# Substitutions in a minibinder against NrdH-redoxin

The target was NrdH-redoxin from Micrococcales, a small redox protein of the thioredoxin fold.

Target sequence: MWSGRRGRHTSWARAQELLGSGHAVVLWKPGCFYCERLMLQIGKDARVTWVNVWRDDAAQTRVRALNGGDELTPTVLIGEEALRNPSARELRNRLGSAEPGRAERPAQS

The starting binder had 71 residues in three helices: QSLKELIRKQLEIMKELYYLAVKKGNRELAEFIEEFLEEAAEEWEYGNVRFTEEELEAFKDFVALVIEELQ

Predicted starting complex, target first:
């Protein structure tokens, strides 16, 4: 059984727990063709989680706060950065450079 | 042709691709397309939807990627 949308889809609350160590969270909305295209291209990547800002008030607040009040989608959170309307290639490159395995980041305190 | 009519043509193509995905047994893609079409129709009817030429190109790319997955 599948959800009708490619990839892992969660609430903002759960998605926040996945941020760090090479995971990305995509804030998106239905009917945004940039989001739809990106989801087809990279939605099967296990390092990427999708949060529908029209079904999650906290996500909607967050995407607007990141973009000067504008509901700009897709907005991709990875590490402490926000990427605005990245291509699949740009997102893959960022995920690859953030991938662990060989280097560890210091613990935040 | 108007930008709105060009977008409508892409939606019609997606409807045909939905049926093709079903016929080919590609359930994951068929469900993706079905959900997109349901949500897009809702956006068209109930949202204040305005499209740019950039959005048309993104939609055409999206359609092309679906076609590729059905090959």
């Amino acid at each position: 059984m599948w959800s009708g949308r490619r990839g892992r889809h969660t609430s903002w609350a759960r998605a926040q727990e996945l941020l760090g160590s090479g995971h990305a969270v995509v804030l998106w909305k239905p009917g945004c063709f940039y989001c739809e295209r990106l989801m087809l291209q990279i939605g099967k990547d296990a390092r990427v989680t999708w949060v529908n800002v029209w079904r999650d008030d906290a996500a909607q607040t967050r995407v607007r706060a990141l973009n000067g009040g504008d509901e700009l989608t897709p907005t991709v959170l990875i590490g402490e950065e926000a990427l605005r309307n990245p291509s699949a290639r740009e997102l893959r490159n960022r995920l690859g450079s953030a991938e662990p395995g060989r280097a560890e980041r210091p613990a935040q305190s | 042709q108007s930008l709105k009519e060009l977008i409508r043509k892409q939606l019609e193509i997606m409807k045909e691709l939905y049926y093709l995905a079903v016929k080919k047994g590609n359930r994951e893609l068929a469900e993706f397309i079905e959900e997109f079409l349901e949500e897009a129709a809702e956006e068209w009817e109930y949202g204040n939807v305005r499209f740019t030429e950039e959005e048309l190109e993104a939609f055409k790319d999206f359609v092309a990627l679906v076609i590729e997955e059905l090959q």

The target site comprised a helical face (F33, Y34, E36, R37, M39, L40, Q41), the N-terminal stretch S3 to R6, and neighbouring residues including P30, G31, K44, W54 and R55. Every structure and every effect on binding was computed rather than measured. Each candidate was built from the best design so far and compared with it; all substitutions were in the binder.

## Candidate 1

Variant K4R/E34R/E42K was annotated as affinity-enhancing in the prediction. None of these positions held a steady target contact before or after, so any effect was probably indirect. Binder E35 gained hydrogen bonds to target S3 and the G4 backbone, plus a salt bridge to R5, while binder F32 lost its backbone hydrogen bond to target G4. All three substitutions were carried forward.

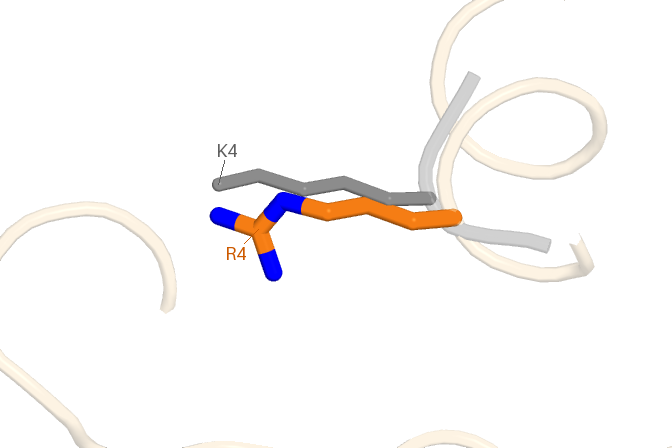
K4R, with no target residue near enough to draw; close-ups show old side chains in gray, new ones in orange and target residues in blue. Throughout, dashed lines are the polar contacts of just the one model drawn; a bond that most other predictions lack is treated as absent in the text.

## Candidate 2

Computed for I7T/E28H/E55V: much weaker binding. In helix 1, threonine lost the isoleucine's contact with target F33. In helix 2, H28 only grazed target G4, giving up the glutamate's salt bridge and backbone hydrogen bond to R6. In helix 3, V55 lay against target F33 instead of Y34. Losing both a hydrophobic contact and a charge pair plausibly explained the drop, and the set was discarded.

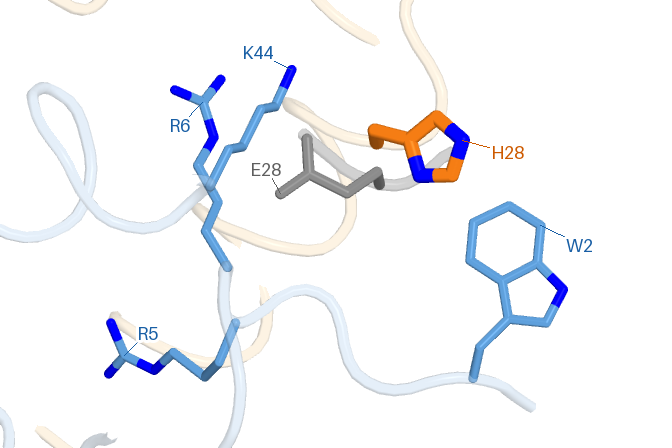
E28H with target W2, R5, R6 and K44.

## Candidate 3

Between the E28W/E35D/E43N variant and the best design so far, the latter was by far the better predicted binder and was retained. W28 rested against target G4, R6 and L40 but could not pair with the arginine's charge. The shorter D35 lost the polar bonds to target S3, G4 and R5, and N43 only brushed target W54. Added aromatic surface apparently did not make up for the glutamates' charge and reach.

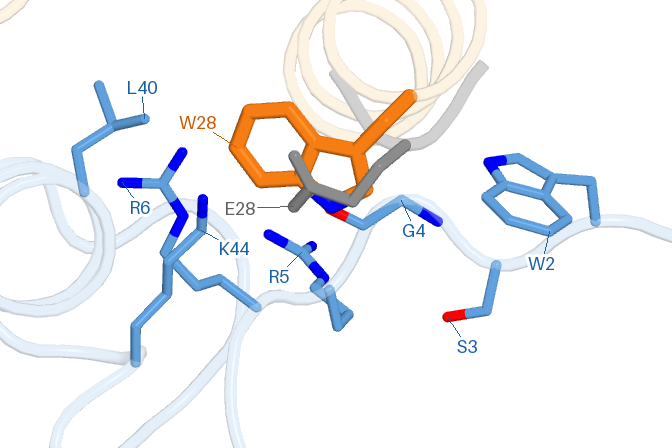
E28W with target G4, R6, L40 and K44.

## Candidate 4

Variant E35R/E69R was predicted to lower affinity sharply and was dropped. The glutamates had formed salt bridges with target R5 and R6, respectively, so the charge reversals probably introduced repulsion. The binder adopted a different pose, in which R35 had no steady contact and R69 lay against target W54, paired with target E71 and close to the like-charged R64.

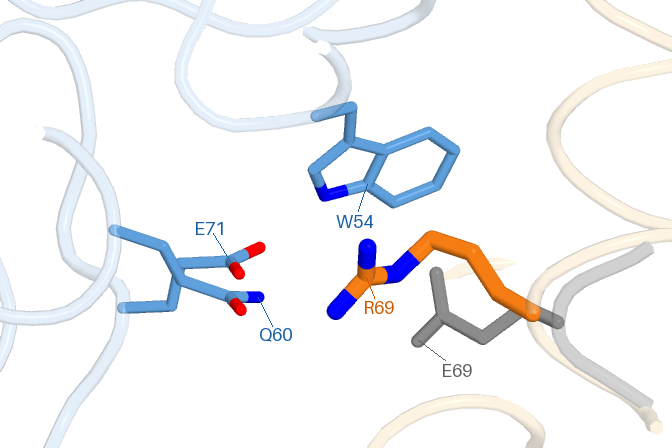
E69R with target W54, Q60 and E71, the old binder laid onto the new pose.

## Candidate 5

For E55A/F62Y/L65W, computed binding was far weaker, and the complex could not be modelled reliably. In helix 3, E55 had touched target Y34, F62 had lain against E36, R37 and L40, and L65 against L40 and Q41. The added hydroxyl and bulky indole may have crowded this face, though no new contacts were available to check. None was kept.

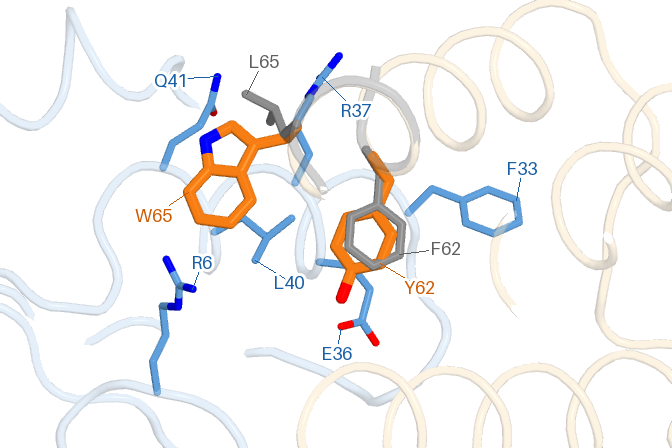
F62Y and L65W with target E36, R37, L40 and Q41, the variant laid onto the earlier pose.

## Candidate 6

Compared with the best design so far, F32H/F51L/E55K was the better predicted binder. H32 kept the phenylalanine's contacts with target R5, R6, M39 and L40 and added hydrogen bonds to the R6 backbone and E36. A ring with polar nitrogens seemed well suited to this partly polar pocket.

In the binder's loop, L51 lost contact with target F33, while K55 still touched target Y34. Binder E28 gained a salt bridge to target K44, and binder W44 a hydrogen bond to the target G31 backbone. All three substitutions were adopted, with their individual contributions unresolved.

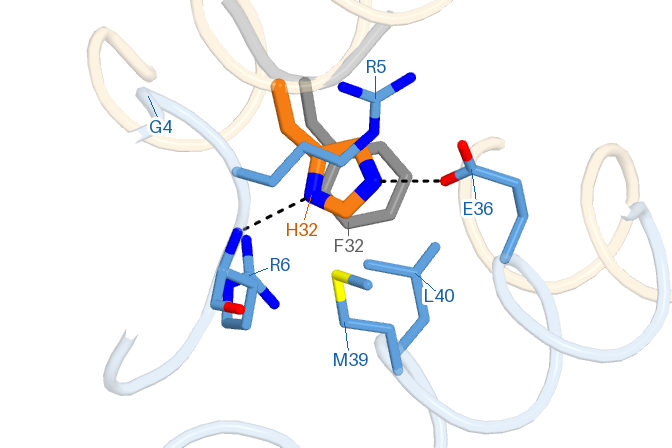
F32H with target R5, R6, E36, M39 and L40.

## Candidate 7

Variant E39H/V49I was annotated as roughly affinity-preserving in the prediction. H39 gave up salt bridges to target R5 and R55, kept contact with P30 and reached W54. Loop position 49 had no steady contact either way. Binder H32 traded its hydrogen bond to target R6 for one to R5. The new contacts may have offset the lost charge pairs, but the variant was not adopted.

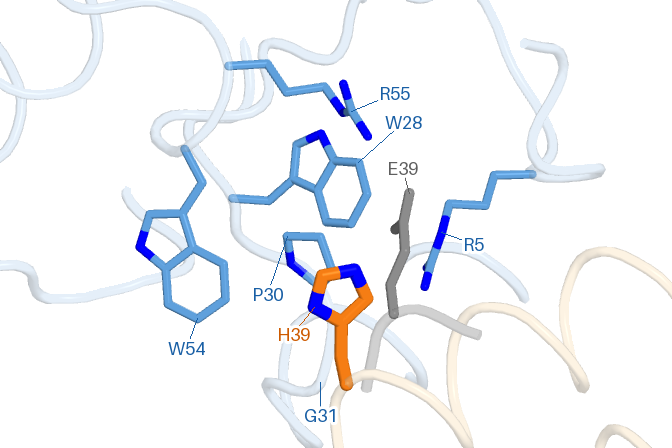
E39H with target R5, P30, W54 and R55.

## Candidate 8

Computed for H32F/E39H/K60S: far weaker binding. F32 lacked the histidine's hydrogen bonds and its contact with target R5. H39 touched only target P30, and position 60 stayed off the interface. Binder E35 and W44 also lost hydrogen bonds. Since E39H had been tolerated in candidate 7, H32F was the likeliest cause, perhaps compounded by the missing salt bridges. The set was rejected.

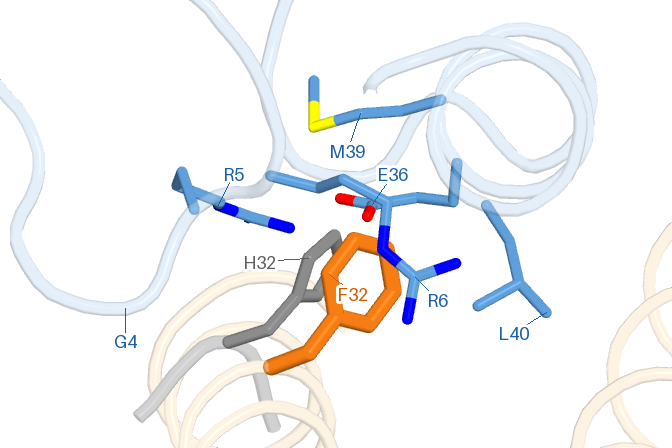
H32F with target R5, R6, E36, M39 and L40.

## Candidate 9

The I7V/H32F/F62L variant was a much poorer predicted binder than the best design so far and was set aside. The smaller V7 scarcely reached target F33. F32 kept only target M39 and L40, losing the hydrogen bonds and the N-terminal contacts. L62 touched target E36 and L40 as phenylalanine had. The contact changes pointed mainly to positions 32 and 7.

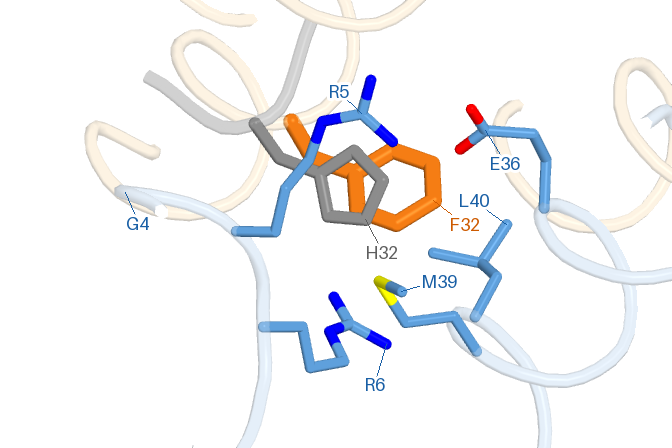
H32F with target G4, R5, R6, M39 and L40.

## Candidate 10

Variant E31Q/E54L/V66Y was predicted to be strongly affinity-lowering and yielded no dependable pose. E31 had touched target G4, E54 had touched Y34, and V66 had grazed L40. These modest contacts did not explain the result, although tyrosine may have been too large beside target L40. None was carried forward.

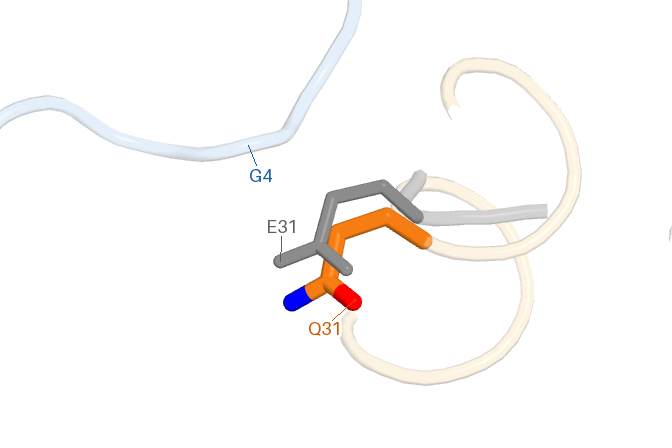
E31Q with target G4, the variant laid onto the earlier pose.

## Candidate 11

For E31M/F62M, computed binding was tighter. M31 only skimmed target G4, which the glutamate had contacted. M62 kept target E36 and L40 and added R37, suggesting that a flexible hydrophobic chain fitted well among these side chains.

Binder L51 and K55 gained contact with target F33. Binder H32 gained a backbone hydrogen bond to target G4 but lost its bond to E36, and the links from binder E28 to target K44 and binder E35 to target S3 also disappeared. Both substitutions were kept, though neither was tested alone.

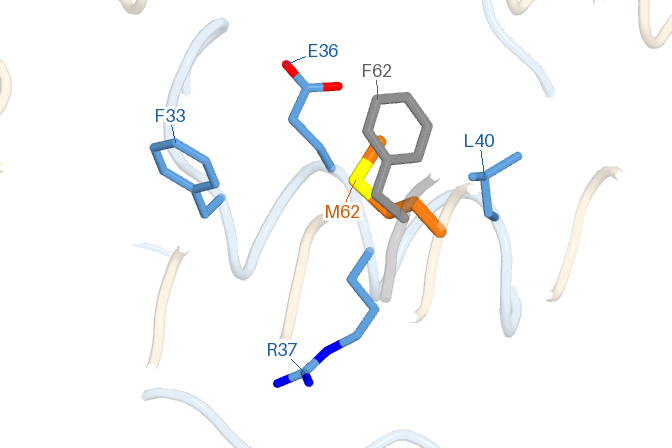
F62M with target F33, E36, R37 and L40.

## Candidate 12

Against E54Q/A58D, the best design so far remained by far the better predicted binder. The variant could not be placed with confidence. E54 had touched target Y34, and A58 had sat against Y34 and R37. Forcing a larger, charged group into the alanine's space was a plausible cause, even with an arginine nearby.

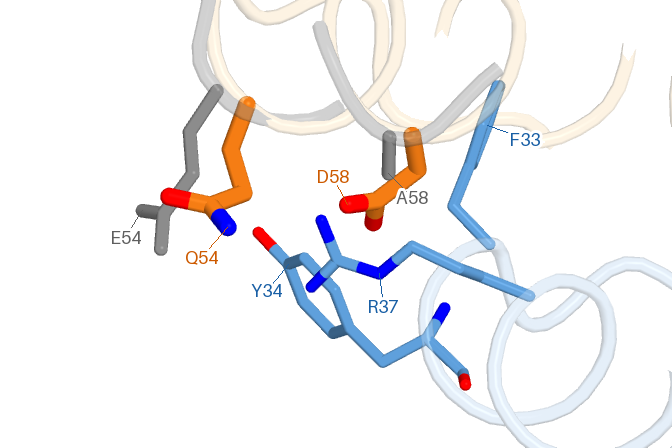
A58D and E54Q with target F33, Y34 and R37, the variant laid onto the earlier pose.

## Candidate 13

Variant H32E/M62Y was predicted to lose much affinity, gave no reliable pose and was discarded. Glutamate removed the ring that had nestled among target R5, R6, M39 and L40, and may have been repelled by target E36. Tyrosine put a rigid, polar-tipped ring where methionine had met target E36, R37 and L40. As in candidate 5, Y62 came with other changes, so its role remained an inference.

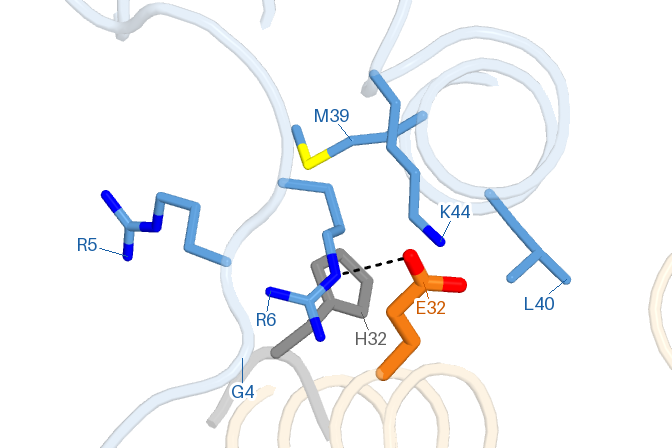
H32E with target R5, R6, M39 and L40.

## Candidate 14

Computed for K55L/D61Q/L65T: much weaker binding. L55 lost the lysine's contacts with target F33 and Y34, neutral Q61 lost the salt bridge to target R37, and T65 touched target L40 instead of Q41. Binder I7 and W44 also let go of target F33 and G31, respectively. Weakening helix 3 seemed to loosen the wider interface, and the set was dropped.

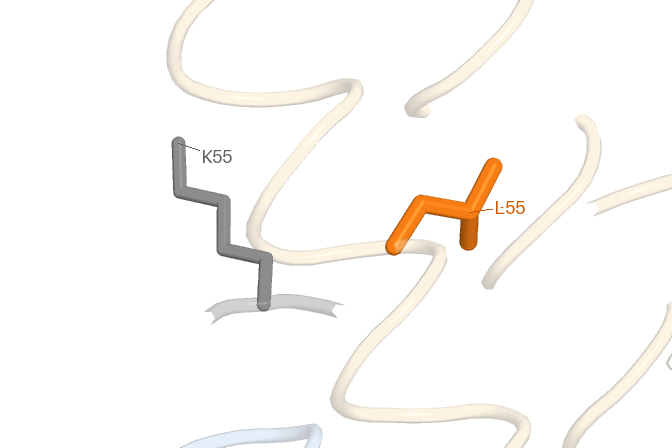
K55L, the old binder laid onto the new pose, with no target residue near enough to draw.

## Candidate 15

The M31D/E35D/M62L variant was a poorer predicted binder than the best design so far and was not kept. D31 made fuller contact with target G4. D35 retained target G4 and R5, reached S3 and hydrogen-bonded to the G4 backbone. L62 lost target R37. That loss may have mattered, but the gains elsewhere left the decline largely unexplained.

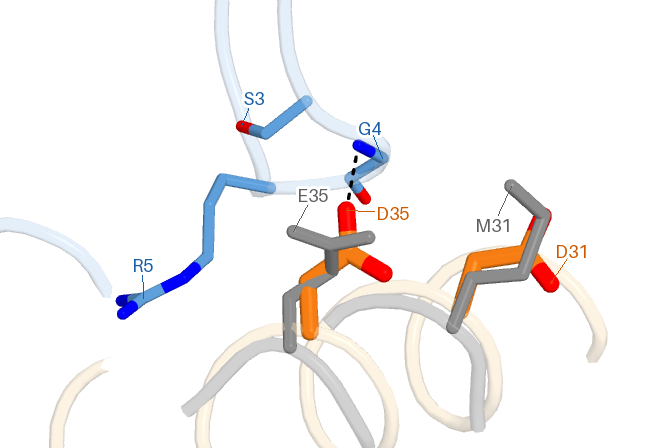
E35D and M31D with target S3, G4 and R5.

## Candidate 16

Variant L51H/E54R/L65I was annotated as affinity-lowering in the prediction and was rejected. H51 lost the leucine's contact with target F33, R54 still touched target Y34, and I65 added target L40 to Q41. Poorer hydrophobic cover of target F33 was one possible reason, although binder A58 gained contact there.

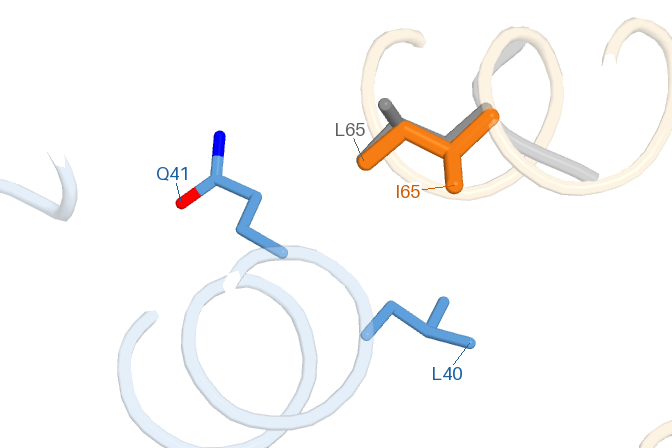
L65I with target L40 and Q41.

## The final design and what the target wants

Candidate 11 was the best overall, with a confidently modelled interface and far better predicted binding than the start. It carried K4R, E31M, F32H, E34R, E42K, F51L, E55K and F62M.

Final sequence: QSLRELIRKQLEIMKELYYLAVKKGNRELAMHIREFLEEAAKEWEYGNVRLTEEKLEAFKDMVALVIEELQ

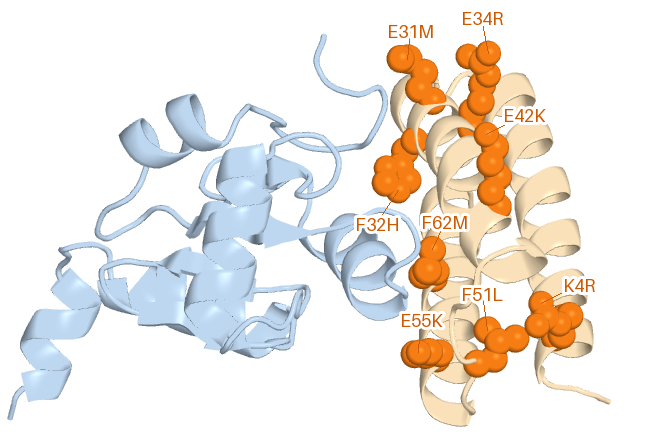
The whole final complex, target in pale blue and binder in pale orange, with side chains that differ from the start as orange spheres.

Substitutions were always tested in groups, so preferences at single positions were inferred. The predictions favored acidic binder residues facing the target's arginines: E28 and E69 at R6, E35 beside G4 and R5, and D61 at R37. Binder E39 paired with target R5 and R55 but appeared replaceable by histidine.

At binder position 32, they favored histidine, which could both lie against target M39 and L40 and hydrogen-bond to the N-terminal backbone. At 62, they favored a flexible methionine spanning target E36, R37 and L40. Target F33 was best surrounded by the binder's hydrophobic I7, W44, V49, L51 and F59. Target Y34 suited a long polar side chain at binder position 55 and a small alanine at 58, while leucine at 65 covered target Q41.

The predictions argued against reversing the acidic charges facing target R5 and R6, shrinking binder I7, placing acids at binder 32 or 58, and introducing tyrosine or tryptophan at binder 62, 65 or 66.